Nanobody recognition of the damage-inducible protein DinB

A phenylalanine on a loop of the damage-inducible protein DinB offered its aromatic ring to a cluster of nanobody side chains. The rest of the site combined further loops with helices bearing methionine, tryptophan and histidines. All structures and effects described here were predicted by computation, and none was checked by experiment.

Target sequence: MLKLFQYNWQVRDEWFTLCEDMPDEELLKKRVGGFGSILHTLFHIVDVEYMWILGLRGEPVPEEPLFEEYASLQKVKNLSAQYHEKVKPFVTSWTNEMDSRKLSETDFNEEPISSRDAPIRRRVIECTHGEIIRHVIVHEIHHIGQLSIWAREIGKEPVSANLRGRGLFDN

Starting nanobody: QLQLVESGGGLVQAGGSMRLSCAASRNIETYLMGWHRQAPGKQRELVAKILLALTDYADSVKGRFTISRDNTKNTVYLQMNSLKVEDTAVYYCASKLGYGQKIYWGQGTQVTVSS

In silico complex, binder last:
Amino acid sequence: MLKLFQYNWQVRDEWFTLCEDMPDEELLKKRVGGFGSILHTLFHIVDVEYMWILGLRGEPVPEEPLFEEYASLQKVKNLSAQYHEKVKPFVTSWTNEMDSRKLSETDFNEEPISSRDAPIRRRVIECTHGEIIRHVIVHEIHHIGQLSIWAREIGKEPVSANLRGRGLFDN
Amino acid sequence: QLQLVESGGGLVQAGGSMRLSCAASRNIETYLMGWHRQAPGKQRELVAKILLALTDYADSVKGRFTISRDNTKNTVYLQMNSLKVEDTAVYYCASKLGYGQKIYWGQGTQVTVSS
């Protein structure tokens, strides 16, 4: 699990580097698919990872940033680095026992029932922390694939998708 | 602050269909989203909820209503088919912002099903 996050973080950093050689117009240009632009899609990746990790940590979630407030490459890079300070330690400390934890979520429903005679209606979406942490991995990979299409459309060589050869699986 | 705005309500004949929309002011992908309703003289009740692709429905609407979302538009939908007079209510969009956090509510949209 950790190795796949490390893959995502390497690939993300390489995408940030490739974007430095792109005009701001190309980063913000509206395109078919994803979140509509290269930069907005990178912002979305960074935002979603952080929000899921805070949720899994059981922490109060701060007010989410708006993309319009972060519509420059440097701002998105800075946000990614800032969020990584919480994301990396949590992912690095993940244990197999954490995989089976159920997503502890109170329904929208009213305050806890105080009457012992009142029936308890369970309308619970069953989902585990192990499923969510892996969803975060796959979510980024999915969106990175969209960036590769757009990079080719503007004549740039996309960041490599290869997992092997990144120093993550030493022999 | 998260803002939720419902639309699509109105008057409809029994047996008809209607789609409600809930536009969010921010990304909702990581949150539990839901539709609730309050009929005249009744308590507000959960109708449907969605987290990721996982859904759950009240027994009274199962098979007739479908919750869905489009994360790129920050929008949640409620498709209501085979409507009954008993479905007449104000429908509220709700979001739970993070775990153990405040529930955000829209202002509601009226759905009236006439016989």
């Amino acid at each position: 699990m950790l190795k796949l996050f490390q893959y995502n973080w390497q690939v993300r950093d390489e995408w940030f580097t490739l974007c430095e050689d792109m005009p701001d117009e190309e980063l913000l240009k509206k395109r078919v698919g994803g979140f509509g632009s290269i930069l907005h899609t990178l912002f979305h990746i960074v935002d979603v990872e952080y929000m899921w990790i805070l949720g899994l940590r059981g922490e109060p979630v701060p007010e989410e940033p708006l993309f319009e407030e972060y519509a420059s490459l440097q701002k998105v890079k800075n946000l990614s680095a800032q969020y990584h300070e919480k994301v990396k330690p949590f992912v690095t400390s993940w244990t197999n026992e954490m995989d089976s934890r159920k997503l502890s979520e109170t329904d929208f429903n009213e305050e806890p029932i105080s009457s012992r005679d009142a029936p308890i209606r369970r309308r619970v979406i069953e989902c585990t922390h192990g499923e969510i942490i892996r969803h975060v991995i796959v979510h980024e990979i999915h969106h990175i694939g969209q960036l590769s299409i757009w990079a080719r459309e503007i004549g740039k060589e996309p960041v490599s998708a290869n997992l092997r050869g990144r120093g993550l699986f030493d022999n | 602050q998260l803002q939720l705005v419902e639309s699509g309500g109105g008057l409809v004949q029994a047996g008809g269909s209607m789609r409600l929309s809930c536009a969010a002011s921010r990304n909702i992908e990581t949150y539990l989203m839901g539709w609730h309703r309050q009929a005249p003289g009744k308590q507000r009740e959960l109708v449907a909820k969605i987290l990721l692709a996982l859904t759950d429905y009240a027994d009274s609407v199962k098979g007739r209503f479908t919750i869905s979302r489009d994360n790129t538009k920050n929008t949640v939908y409620l498709q209501m088919n085979s409507l009954k007079v008993e479905d007449t209510a104000v429908y509220y969009c709700a979001s739970k912002l993070g775990y153990g956090q405040k529930i955000y509510w829209g202002q509601g949209t009226q759905v009236t099903v006439s016989s």

Residues are numbered sequentially along each chain, not by an antibody scheme. At the start, binder L32, H36, L46, A94, K96 and I103 surrounded that phenylalanine, target F108. Each candidate was made from, and compared with, the best design so far, called the parent sequence.

The CDR1 mutation L32H was predicted to impair binding severely. The leucine had rested against target F108, whereas the histidine variant could not be placed reliably on DinB. A polar ring may have been a poor substitute beside the phenylalanine.

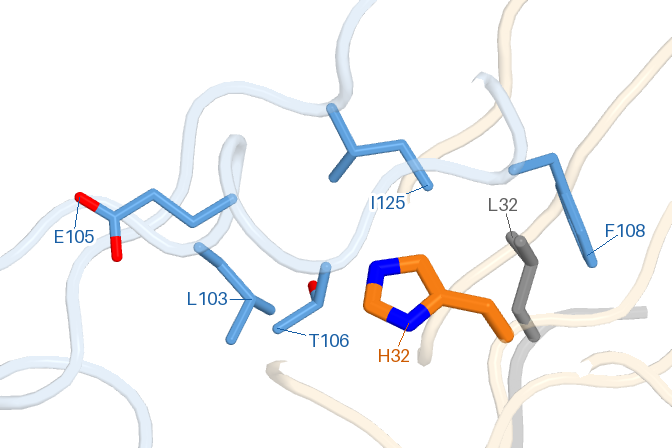
Binder mutation L32H near target T106, F108 and I125, with the old side chain gray, the new one orange and target residues blue. The close-ups each come from a single predicted structure, whose polar contacts are dashed; the discussion ignores those that don't recur across predictions.

With K49W and A58W together in CDR2, the modelled interface deteriorated. Binder K49 had formed a salt bridge with target D107 and a hydrogen bond to the backbone of target R123. Tryptophan made neither, lying instead against target F108 and I125, while binder W58 reached target R121. The lost polar bonds may have outweighed the added packing, although the two mutations could not be judged separately.

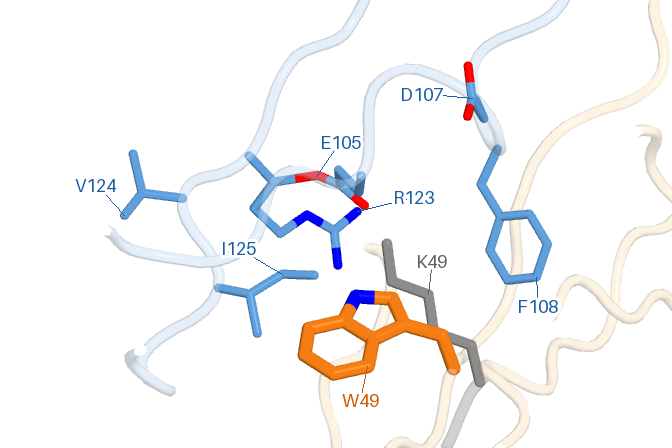
Binder mutation K49W beside target D107, F108, R123 and I125.

L32R made the nanobody far less likely to bind, by the model. The arginine kept the contact with target F108 and added salt bridges to target E105 and D107. Those pairings perhaps failed to repay the cost of stripping water from a charged group at the interface.

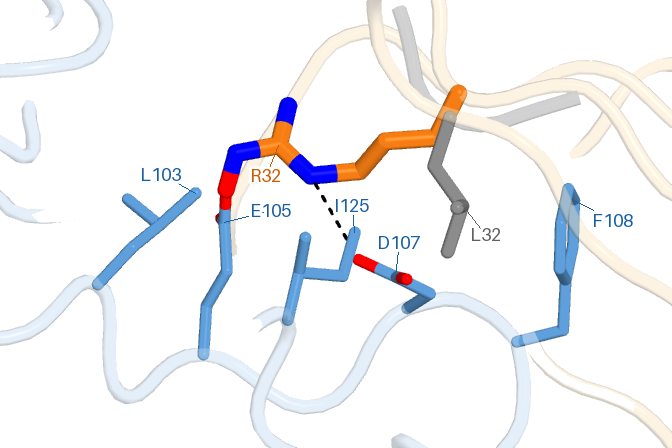
Binder mutation L32R with target E105, D107 and F108.

The next candidate, E29N in CDR1, was predicted to destabilize the complex greatly. The glutamate had hydrogen-bonded to target H44 and H139, both on helices, and with asparagine the model found no dependable arrangement. A shorter, neutral side chain probably could not bridge the histidines as well.

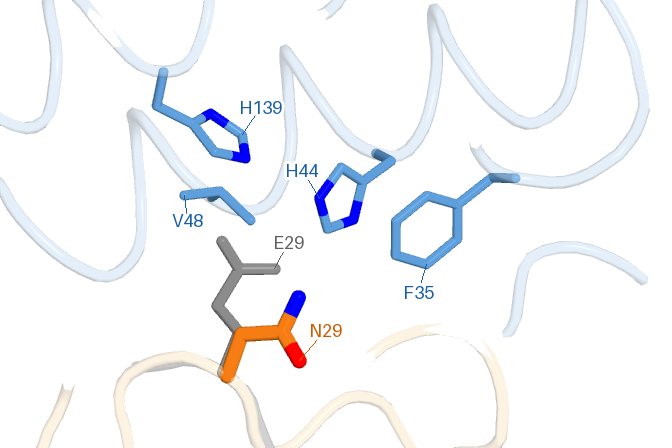
Binder mutation E29N, laid onto the parent's pose, near target H44 and H139.

A58Y in CDR2 left predicted binding essentially unchanged and was not retained. The alanine had only grazed target R123, and the tyrosine found no lasting partner, so its ring apparently added little.

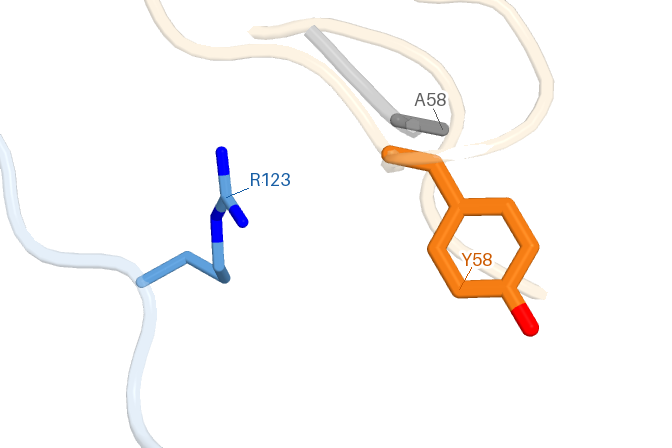
Binder mutation A58Y and target R123.

On the mutation L32S, the modelled interface deteriorated sharply. Serine still touched target F108, so the contacts alone did not explain the loss. Taken with histidine and arginine, the result suggested that this position needed leucine's nonpolar bulk, which none of these polar replacements reproduced.

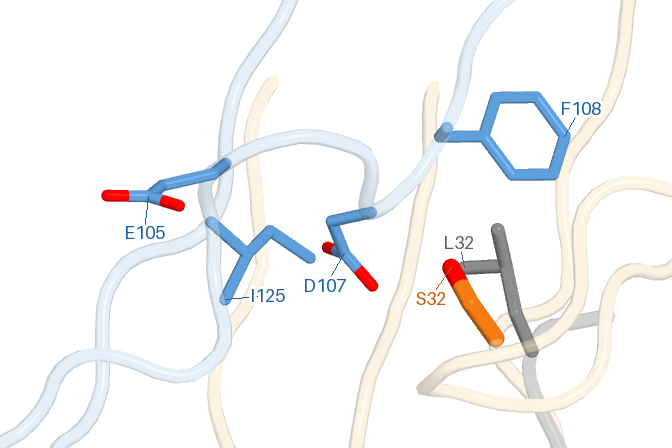
Binder mutation L32S near target D107, F108 and I125.

G98F in CDR3 was predicted to improve binding. Glycine had made no consistent contact, but the phenylalanine lay against target W52, G55 and L103. Its ring probably covered hydrophobic surface that had gone unused, with the absence of a side chain at target G55 allowing a close approach. This candidate became the parent sequence.

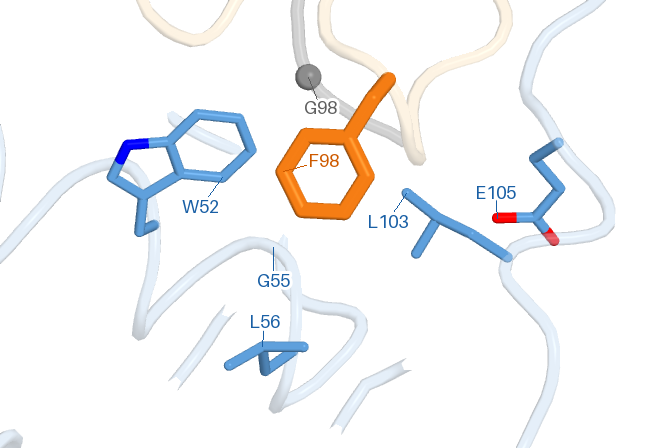
Binder mutation G98F with target W52, G55 and L103, the old binder laid onto the new pose.

Pairing T30L in CDR1 with A94M in CDR3 was predicted to impair binding. Leucine kept the threonine's contacts with target M51 and W52 and also reached target E64, while methionine lost the alanine's contact with target F108. The nanobody shifted, and its L32 parted from target T106 and D107. Either enlarged side chain might have caused the displacement.

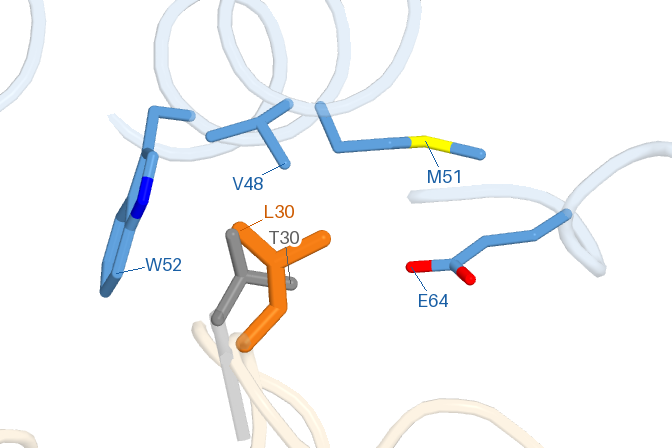
Binder mutation T30L beside target M51, W52 and E64.

L97F in CDR3 was predicted to stabilize the complex. Leucine had touched target V61, and phenylalanine extended that contact to target M51 and G55, while neighbouring binder F98 gained target I132. The broad, flat ring seemed to cover the helix better, even though binder N27 lost a hydrogen bond to target H44. L97F joined G98F in the parent sequence.

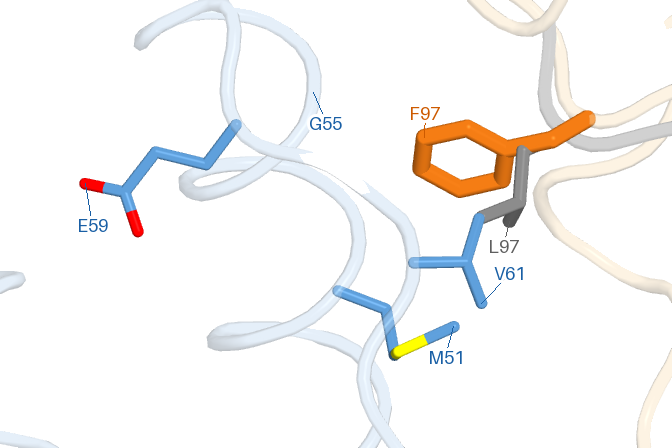
Binder mutation L97F with target M51, G55 and V61.

The candidate carrying S95W in CDR3 was much less likely to bind, by the model. Serine had merely brushed target F108, and tryptophan made only glancing contact with target E64 and F108. Meanwhile binder T30 lost target M51 and binder F97 lost target G55, suggesting that the large ring disturbed packing elsewhere.

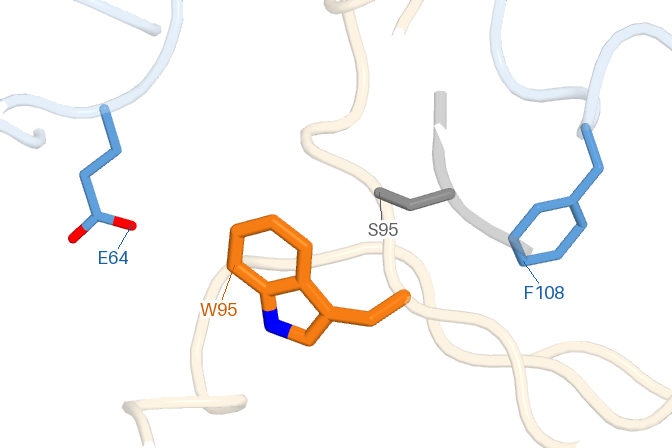
Binder mutation S95W near target E64 and F108.

S95N, at the same position, was predicted to impair binding strongly. Asparagine skimmed target F108 as serine had, and binder F98 lost target I132, changes too small to account clearly for the outcome. Both replacements were larger than serine, so the loop's shape may have depended on a small residue here.

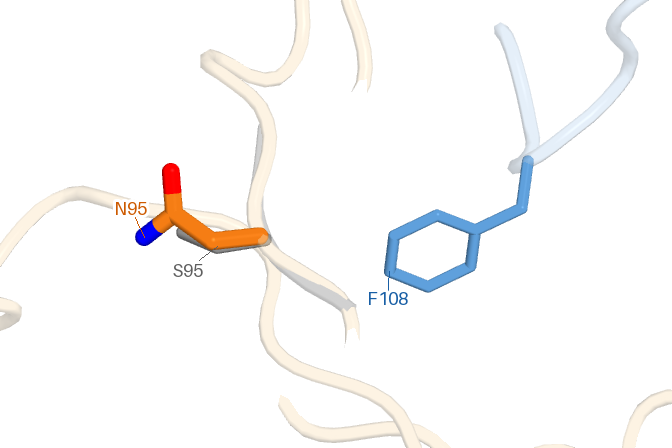
Binder mutation S95N near target F108, the old binder laid onto the new pose.

With G100R in CDR3, the modelled interface deteriorated markedly. Where glycine had lacked a steady partner, arginine formed a salt bridge with target D47, hydrogen-bonded to the backbone of target P62 and touched target M51, E63 and E64. The nanobody moved, however, and binder E29 lost both histidine bonds while binder T30 lost target M51. The new interactions apparently came at the expense of more valuable ones.

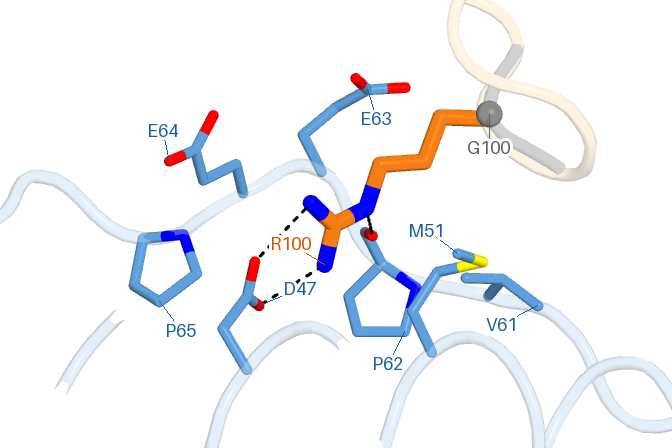
Binder mutation G100R with target D47, M51, P62, E63 and E64, the old binder laid onto the new pose.

L52Y in CDR2 was predicted to destabilize the complex substantially. Leucine had nestled against target W52 and H135, and tyrosine traded that packing for a hydrogen bond to the histidine. Binder T30 and F97 also lost target M51 and G55, respectively. The longer, polar-tipped side chain probably fitted this space poorly.

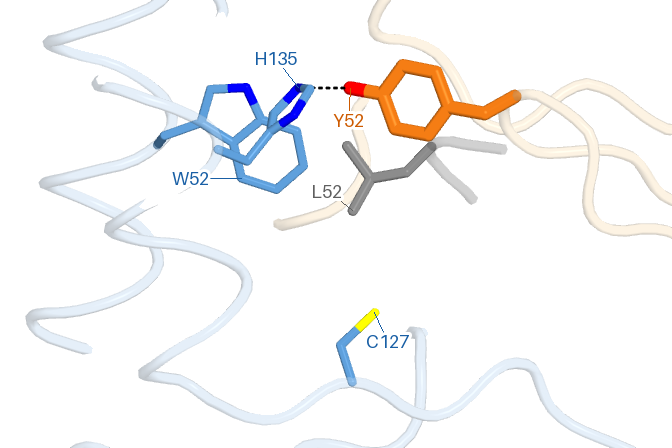
Binder mutation L52Y beside target W52, C127 and H135.

A candidate combining T30S and F98V was far less likely to bind, by the model. Serine hydrogen-bonded to target W52 but gave up target M51. Valine kept target W52 and L103 but fell short of target G55, L56 and I132, which phenylalanine had reached. Both mutations removed nonpolar surface, a plausible cause, though their shares of the loss were unknown.

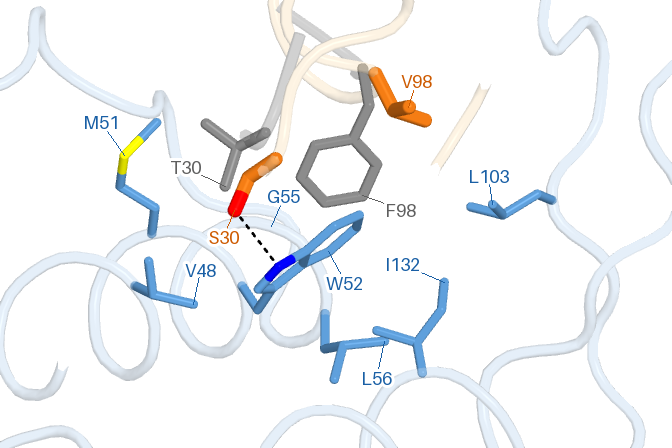
Binder mutations F98V and T30S with target M51, W52, G55, L56, L103 and I132.

When T30V was combined with Y99S in CDR3, the modelled interface improved. Valine, shaped like threonine but wholly nonpolar, kept the contacts with target M51 and W52 and may have suited them better. Serine gave up the tyrosine's contacts with target L103, E105 and H129, but stayed against target G55 and hydrogen-bonded to its backbone. Elsewhere, binder D56 and D59 gained salt bridges to target R123, while binder K49 lost its bridge to target D107. Neither mutation could be credited alone, and both were kept.

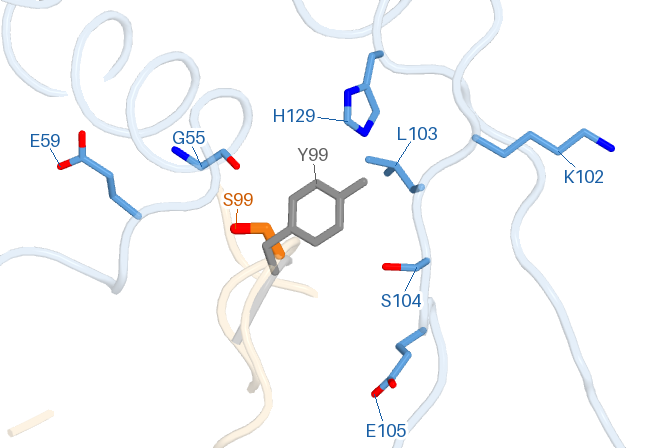
Binder mutation Y99S near target G55, L103, E105 and H129.

The best design overall carried T30V, L97F, G98F and Y99S, and was predicted to bind far better than the starting nanobody.

Final nanobody: QLQLVESGGGLVQAGGSMRLSCAASRNIEVYLMGWHRQAPGKQRELVAKILLALTDYADSVKGRFTISRDNTKNTVYLQMNSLKVEDTAVYYCASKFFSGQKIYWGQGTQVTVSS

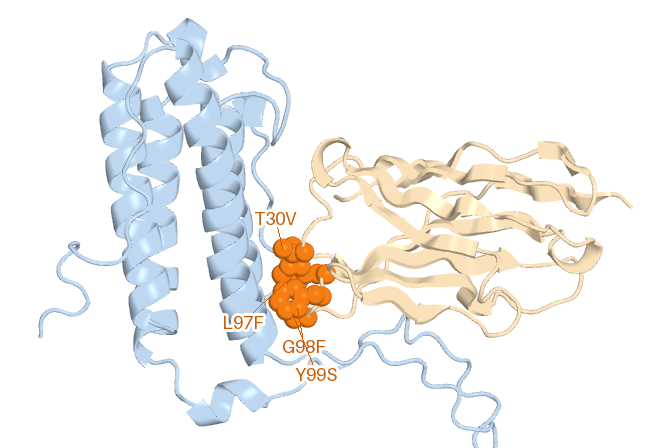
The whole final complex, with DinB pale blue, the nanobody pale orange and side chains that differ from the start as orange spheres.

The predictions favored a binder that covered the target's helical patch around M51, W52 and G55 with nonpolar side chains. Phenylalanines at binder positions 97 and 98 each helped, leucine suited position 52, and valine at 30 with serine at 99 was favored as a pair. Target F108 was best served by leucine at binder position 32, and target H44 and H139 by glutamate at 29. In the best model, binder K49 bonded to the backbone of target T106 and R123, and binder D56 and D59 paired with that arginine's charge.

The predictions disfavored polar or charged replacements at binder position 32, asparagine at 29, tyrosine at 52, larger residues at 95 and arginine at 100. They also went against paired mutations that enlarged 49 and 58, enlarged 30 and 94, or shrank 30 and 98. In these models, a new salt bridge or hydrogen bond was a poor exchange for well-fitted hydrophobic packing or an established pose.